# Substitutions in a minibinder against an Actinomycetes cold shock protein

## The starting design

The starting design was a helical minibinder of 82 residues, modelled against the C-terminal region of a CspA-family cold shock protein from Actinomycetes.

Target sequence: MGIKGEVIRFDTSRGFGFVSPESGGEDVFVHVNDLLVDEGLISPGTTVEFNVEDGERGLKASDVRLAGGARSAGGSGGKSPADSAGDSDVLTLDELSAEITEALLGAVPTMTGGQVLQARQRLLKLAEEHGWVGR

Starting binder sequence: SRKAMVERNIQLLVRPFAEWYLEQKIKEAGGPELSEYEKKEITQEYMKKLLPEAREYYERMKGSGLSLITIVAVAVLSVLLQ

Predicted complex (target, then binder):
């Protein structure tokens, strides 16, 4: 039904961008009006799922949506900030939550428990909004 | 390129903390409400201070196994909450 691809770029000021199908082939044009999600959730490196239609000027994407938890392809497979640095796997929300918590408690000891929870919630919300985490 | 992508992601991660920090300072001060323009200008000033710290910490920690999100969060919050 839909195919998966990676956003190459998205010009929010002009309201369009391009996605690269994971199956290969030419980049597919995407207009902001064809997004099913807020354009603030679309950035270069975001994995999306979309339909391909034959438009007047070539192939275009429609019904563009986040692909859910992006899967890792090994090495630097995921290109999201939720990937472990130099690793192959996309973190789940639970894994990211634990990592953030331990890192802040250990490295930023001046934070209160409440500050850690608040910062963590904001980071997890951001990661979820951008589709950076797996399920 | 991978370097360009990492840089864009660092900027995306730092901005929410700069905005959050400004919100906290406005609340603590109890002062007059800032215009949206003023908030954006102050946020950019915070970004100018925080981005070098996040980049430096990333270079130190990129082989650690930690996610970029975690690396940037530690760097930024260490600066903001000292």
């Amino acid at each position: 039904m839909g195919i998966k691809g990676e956003v190459i770029r998205f010009d929010t000021s002009r309201g369009f961008g391009f996605v690269s199908p994971e199956s290969g082939g030419e980049d597919v044009f995407v207009h902001v009006n064809d997004l099913l999600v807020d354009e603030g959730l679309i950035s270069p490196g975001t994995t999306v799922e979309f339909n391909v239609e034959d438009g007047e000027r070539g192939l275009k994407a429609s019904d563009v949506r986040l692909a859910g938890g992006a899967r890792s392809a090994g090495g630097s497979g995921g290109k999201s900030p939720a990937d472990s640095a130099g690793d192959s796997d996309v973190l789940t929300l639970d894994e990211l939550s634990a990592e953030i918590t331990e890192a802040l408690l250990g490295a930023v000891p001046t934070m209160t428990g409440g500050q850690v929870l608040q910062a963590r919630q904001r980071l997890l919300k951001l990661a979820e909004e951008h589709g950076w985490v797996g399920r | 390129s991978r370097k360009a992508m990492v840089e864009r992601n660092i900027q995306l991660l730092v901005r929410p903390f700069a905005e959050w920090y400004l919100e906290q300072k406005i609340k603590e001060a109890g002062g007059p409400e800032l215009s949206e323009y003023e908030k954006k200008e102050i946020t950019q000033e915070y970004m100018k201070k925080l981005l070098p710290e996040a980049r430096e910490y990333y270079e130190r920690m990129k082989g650690s196994g930690l996610s970029l999100i975690t690396i940037v969060a530690v760097a930024v919050l260490s600066v903001l909450l000292q």

The binder's first helix lay against target Arg122, Leu123 and Trp132, while its third helix ran across the target from Leu96 to Met111. The loop preceding that third helix met target Glu99, and further contacts reached the target segment from Lys79 to Ala85. None of these binders was made or assayed, so all structures and binding effects are predictions. Each round compared a substitution with the parent sequence, the best design up to that point.

## Round 1: L81F

The first substitution evaluated was L81F, and the result was predicted to bind far more tightly than the parent sequence. Leu81, at the end of the binder's third helix, had rested on target Met111. Phenylalanine kept that contact, reached target Gln115 and formed a backbone hydrogen bond to Thr110, while binder Phe17 gained target Ala119. The broader ring probably covered this edge of the site more fully. L81F was carried forward.

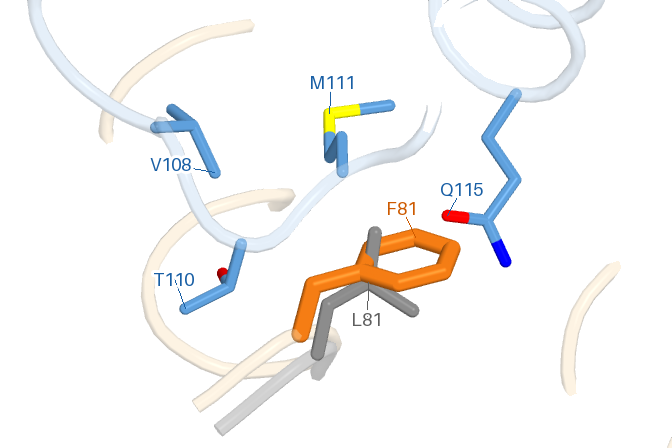
L81F beside target Thr110, Met111 and Gln115, with the old side chain gray, the new one orange and target residues blue. Dashes in these pictures mark polar contacts in a single prediction; the text goes by what most predictions agree on, which may be fewer bonds.

## Round 2: L12E

L12E was a likely setback and was not retained. In the first helix, glutamate exchanged leucine's packing against target Trp132 for a hydrogen bond to His130. The pose shifted, and binder Phe17 lost target Ala119. The polar contact apparently could not repay the loss of nonpolar cover for the tryptophan.

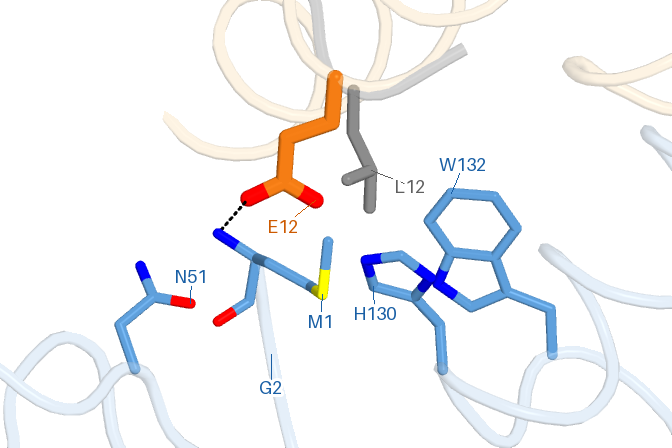
L12E with target residues including His130 and Trp132.

## Round 3: V74W

If tested, V74W should come out far behind the parent sequence. Val74, in the binder's third helix, had sat against target Ala103 and Ala107, whereas tryptophan retained only Ala107. Alanines let helices approach closely, which probably left too little room for a rigid indole.

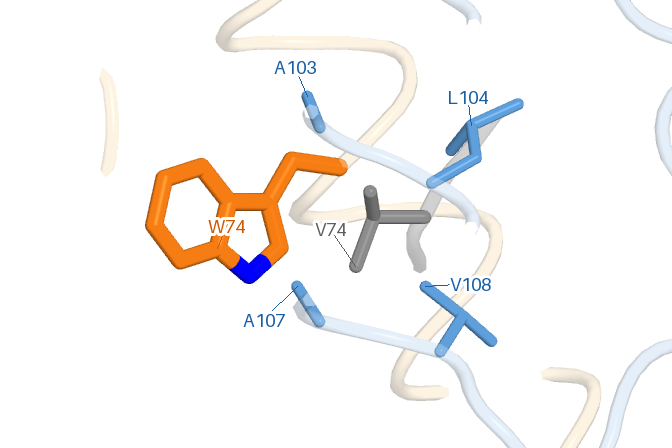
V74W beside target Ala103, Leu104, Ala107 and Val108.

## Round 4: L13V

Evaluation of L13V gave a tighter predicted binder than the parent sequence. Valine preserved this first-helix position's contact with target Trp132 and added Leu126. As the pose adjusted, binder Asn9 gained target Trp132 and binder Ala73 gained target Leu123, while binder Asn9 and Ile69 left target Pro81. A β-branched side chain may have seated the helix better on this hydrophobic patch. L13V joined L81F in the parent sequence.

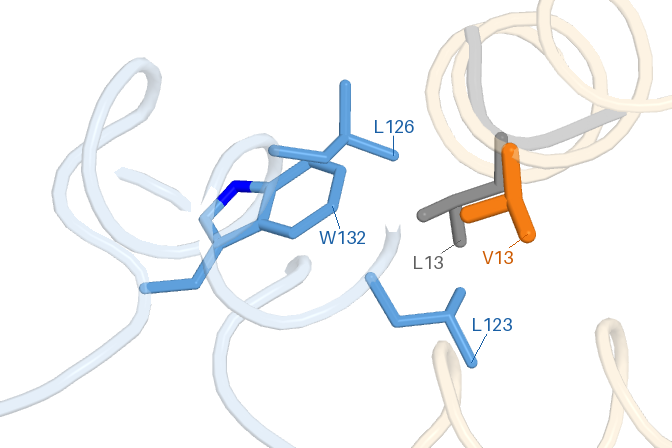
L13V beside target Leu123, Leu126 and Trp132.

## Round 5: S1F

S1F was likely a large setback. Neither serine nor phenylalanine at the binder's N-terminus made a lasting contact with the target. The pose moved, but the contacts did not explain the loss.

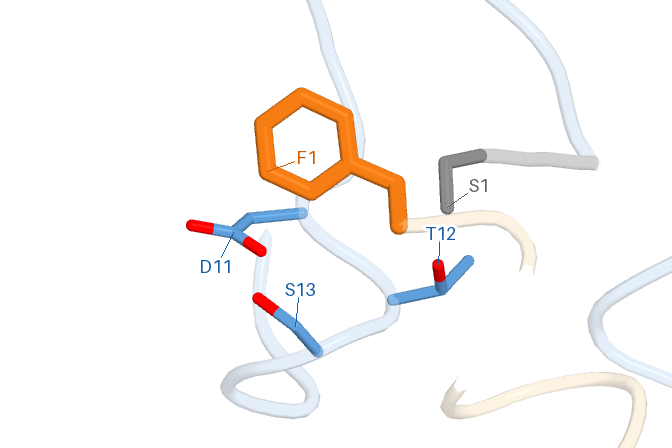
S1F with target Asp11, Thr12 and Ser13.

## Round 6: R2K

In a test, R2K should finish about level with the parent sequence. Arg2, early in the binder's first helix, had only grazed target Gly86, and lysine found no regular partner in the altered pose. The exchange preserved the positive charge and gave up little, and arginine stayed.

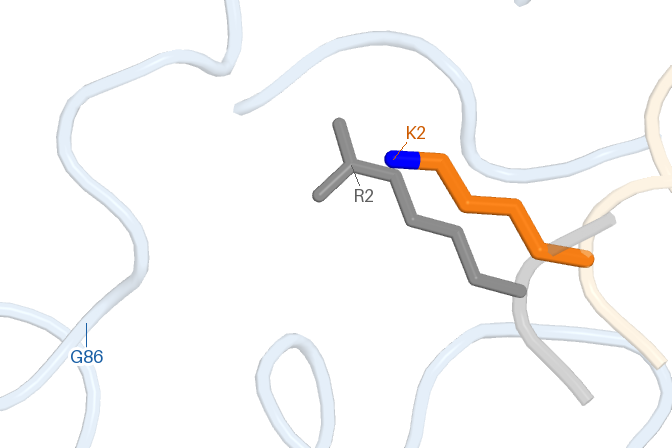
R2K with target Gly86.

## Round 7: G65R

When G65R was evaluated, its modelled binding was about as tight as that of the parent sequence. Despite a change in pose, arginine in this binder loop merely brushed target Glu99, as glycine had. The added charge formed no salt bridge and was not kept.

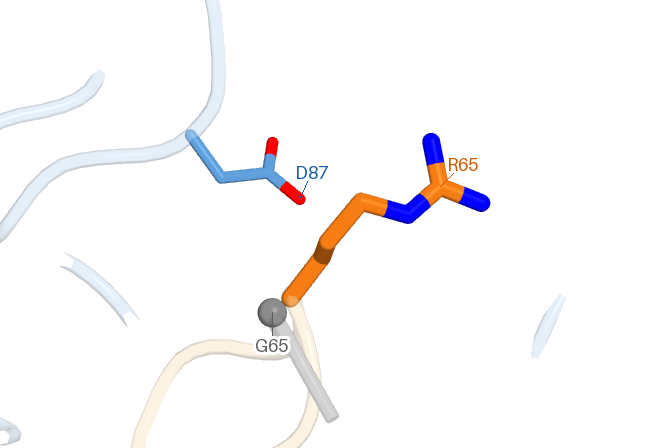
G65R with target Asp87.

## Round 8: V74W

V74W, now in the sequence carrying L13V, was likely a severe setback. The binder shifted, and tryptophan again held target Ala107 while losing Ala103. The same result in both backgrounds suggested a local problem of fit.

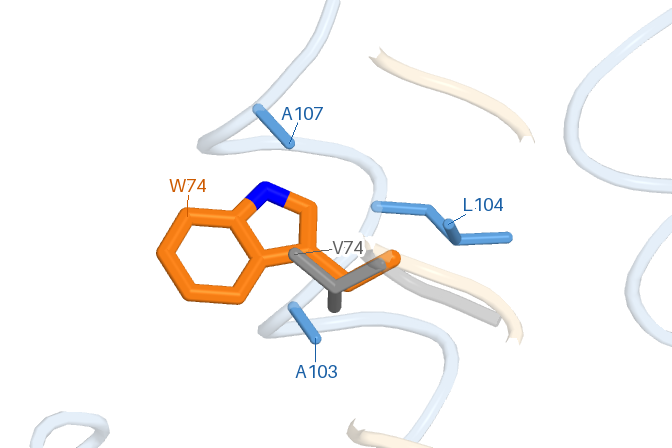
V74W beside target Ala103, Leu104 and Ala107.

## Round 9: V13A

V13A would be expected to fall behind the parent sequence if tested. Binder Val13 had engaged target Leu126 and Trp132, but alanine, in a shifted pose, scarcely reached Leu126 and lost Trp132. A methyl group was probably too small to fill the space, so valine remained.

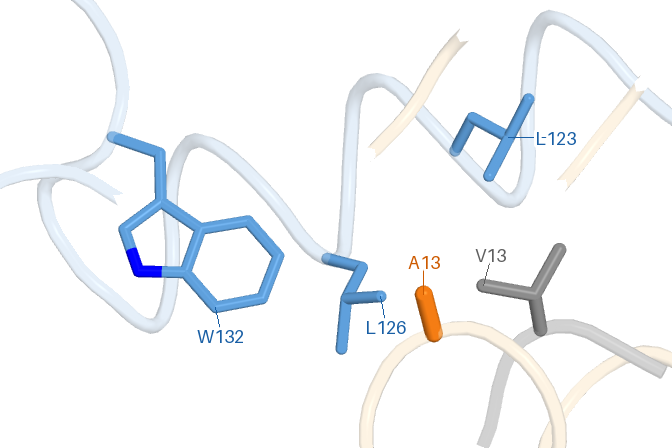
V13A beside target Leu123, Leu126 and Trp132.

## Round 10: T70L

The next substitution, T70L, gave a far looser predicted binder than the parent sequence. Thr70, in the binder's third helix, had both touched and hydrogen-bonded to target Glu99. Leucine lay against target Glu99, Ile100 and Ala103 but had no hydroxyl to offer. The pose changed, and binder Leu66 and Ser67 respectively lost their packing and hydrogen bonds with Glu99.

Elsewhere, binder Trp20 gained target Gln115 and a hydrogen bond to Gln118, and binder Leu77 reached target Val108. These gains apparently could not replace the polar network around the glutamate.

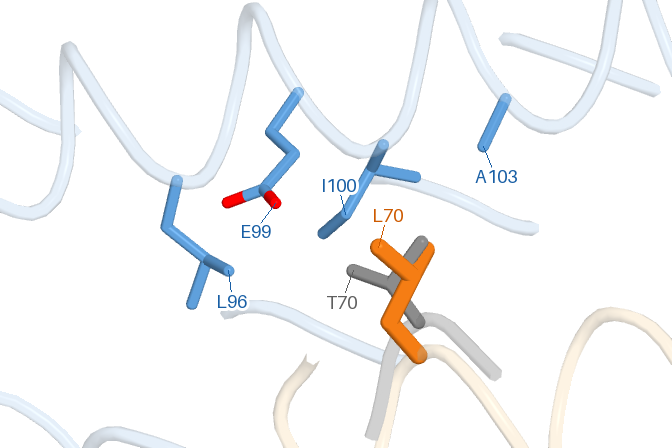
T70L beside target Leu96, Glu99, Ile100 and Ala103.

## Round 11: V13I

V13I was likely a wash and was not adopted. The pose moved, but isoleucine contacted target Leu126 and Trp132 as valine had. Since leucine and alanine both ranked below valine, the position seemed to prefer a β-branched hydrophobic residue.

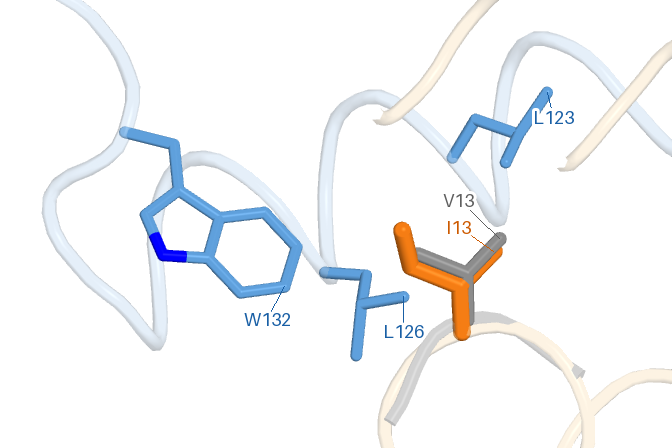
V13I beside target Leu123, Leu126 and Trp132.

## Round 12: K40L

Were K40L tested, it should roughly match the parent sequence. Lys40, in the binder's second helix, had no persistent target contact. In a shifted pose, leucine met target Phe16 and Phe18, outside the main site. This extra packing brought no computed advantage, and lysine was retained.

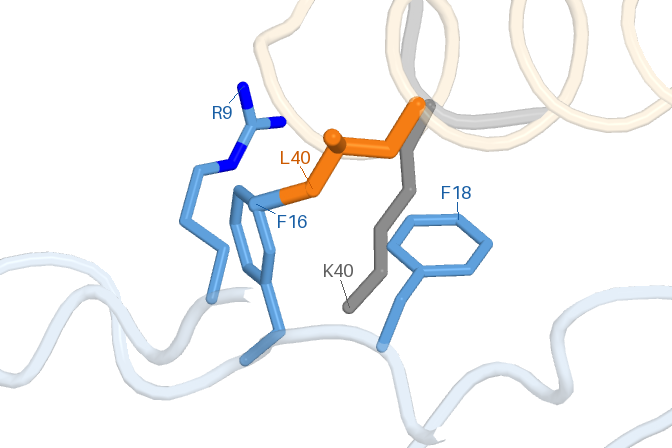
K40L with target Arg9, Phe16 and Phe18.

## Round 13: T70Y

On evaluation, T70Y was predicted to bind far more loosely than the parent sequence. The variant could not be placed reliably on the target, so its contacts were unknown. Tyrosine carries its hydroxyl at the far end of a large ring, and plausibly could not reproduce threonine's short reach to target Glu99.

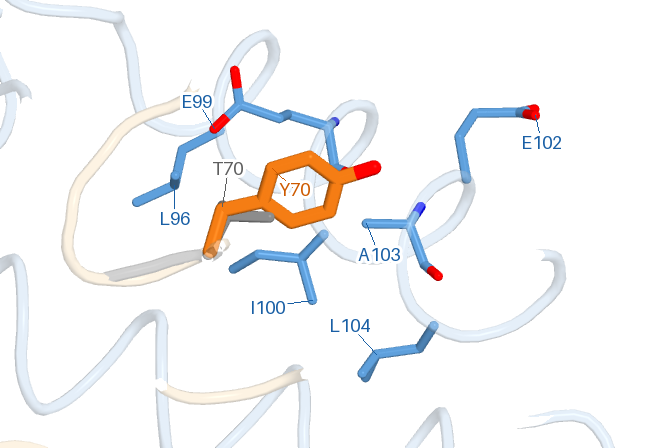
T70Y laid onto the parent's pose, with target residues including Glu99, Ile100 and Ala103.

## Round 14: F17L

F17L was a likely improvement. Phe17, in the binder's first helix, had contacted target Ala119 and Leu123, and leucine kept only Leu123. However, the pose shifted, and binder Trp20, a helical turn away, gained packing against target Gln115 and a hydrogen bond to Gln118. The smaller side chain may have allowed its neighbour to settle closer. F17L was carried forward with L13V/L81F.

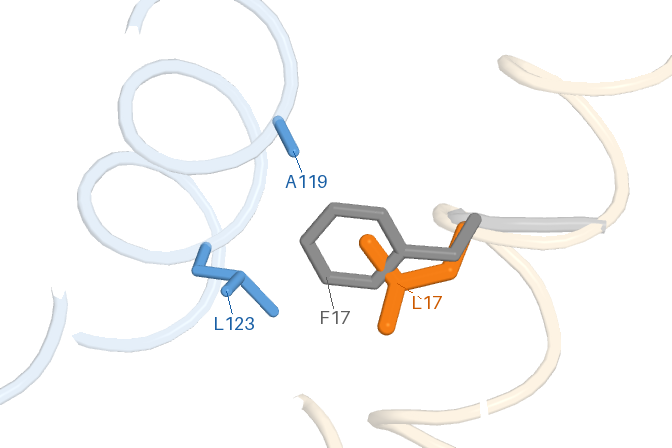
F17L beside target Ala119 and Leu123.

## Round 15: V74L

If tested, V74L should come out about even with the parent sequence. Leucine kept target Ala103 and exchanged Ala107 for Leu104. In the adjusted pose, binder Ile69 moved from target Leu96 to Ala127, and binder Ala73 lost target Leu123. The site seemed to accommodate a modest aliphatic enlargement where it had not accepted tryptophan, but valine stayed.

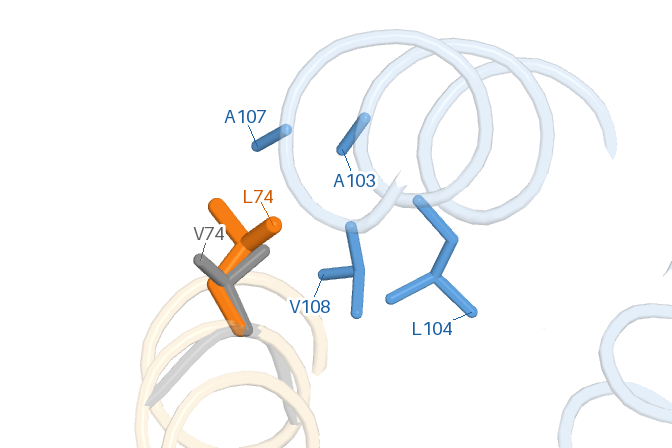
V74L beside target Ala103, Leu104, Ala107 and Val108.

## Round 16: S67N

Evaluating S67N gave a binder predicted to be about as tight as the parent sequence. Asparagine lost this loop position's side-chain hydrogen bond to target Glu99, kept the backbone bond and leaned on target Leu96. The pose shifted, with binder Ile69 and Ala73 changing contacts as they had with V74L. Serine was retained, although its hydroxyl appeared replaceable.

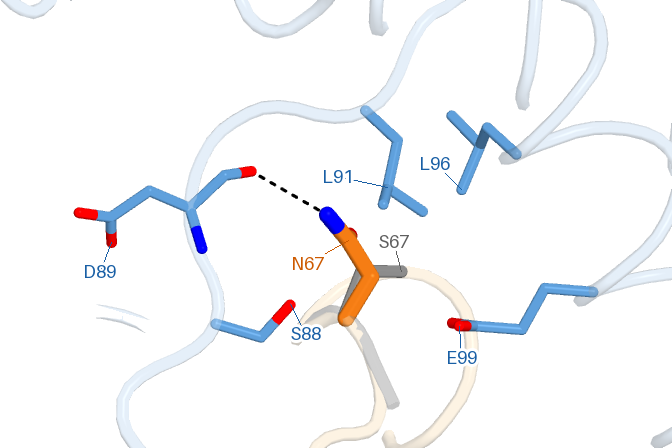
S67N with target residues including Leu96 and Glu99.

## Round 17: I69V

I69V likely made little difference and was not kept. Near the start of the third helix, the shorter valine held target Leu123 and Trp132 but lost Leu96. Binder Ala73 also left target Leu123 as the pose moved. The remaining hydrophobic contacts were apparently sufficient.

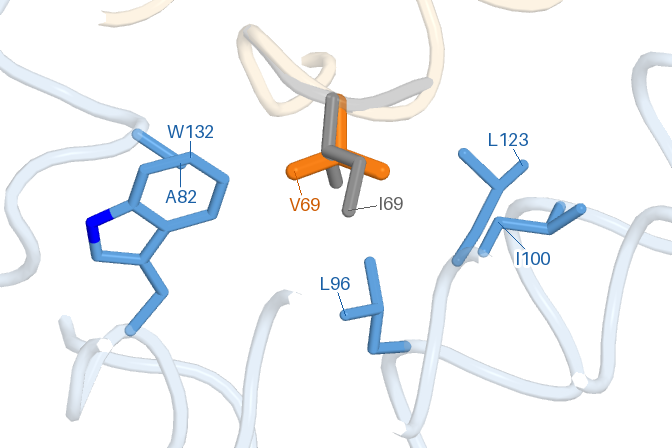
I69V with target residues including Leu96, Leu123 and Trp132.

## Round 18: L66N

Put to a test, L66N should be roughly level with the parent sequence. Although the pose shifted, asparagine rested against target Glu99 as leucine had, suggesting that this loop position did not require a hydrophobic residue. Leucine remained.

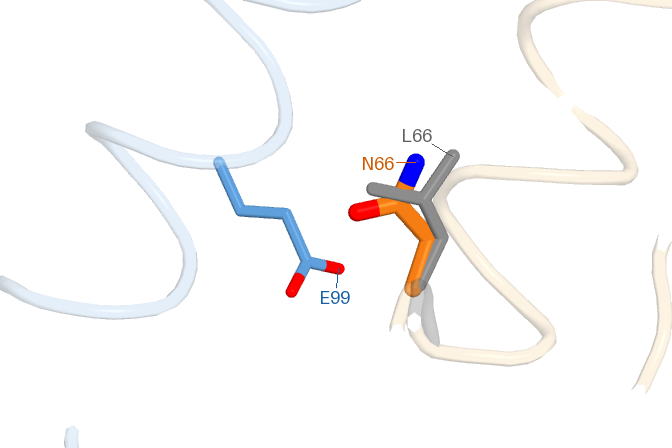
L66N beside target Glu99.

## The final design: L13V/F17L/L81F

The best design in the series was L13V/F17L/L81F, which was predicted to bind far better than the starting design.

Final binder sequence: SRKAMVERNIQLVVRPLAEWYLEQKIKEAGGPELSEYEKKEITQEYMKKLLPEAREYYERMKGSGLSLITIVAVAVLSVLFQ

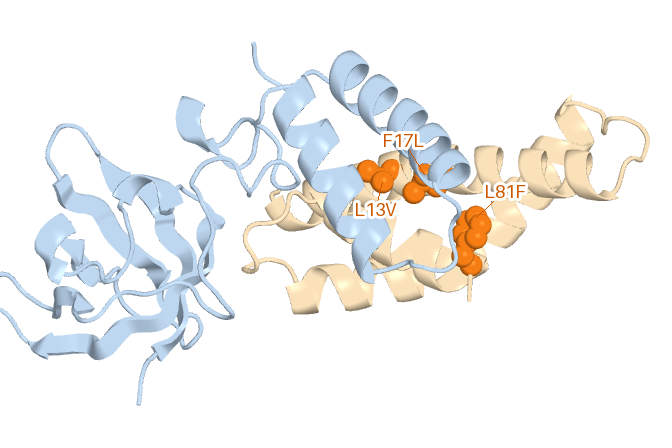
The final complex, with the target pale blue, the binder pale orange and the L13V/F17L/L81F side chains as orange spheres.

## What the target asked of a binder

The predictions favored hydrophobic side chains of closely matched size. On the binder's first helix, these were leucine at position 12 against target Trp132, valine or isoleucine at 13 against Leu126 and Trp132, and leucine at 17 against Leu123. Binder Trp20 and the salt bridge from binder Glu23 to target Arg122 extended this face, although neither was varied. On the third helix, the predictions favored isoleucine or valine at 69, valine or leucine at 74, and phenylalanine at 81 against target Met111 and Gln115.

They also favored hydrogen bonds to target Glu99 from binder Thr70 and the backbone of position 67, while the loop side chains at 65 to 67 tolerated the changes tried. The choices to avoid, by prediction, were leucine or tyrosine at 70, tryptophan at 74, glutamate at 12, alanine at 13 and, for reasons the contacts did not reveal, phenylalanine at the binder's N-terminus.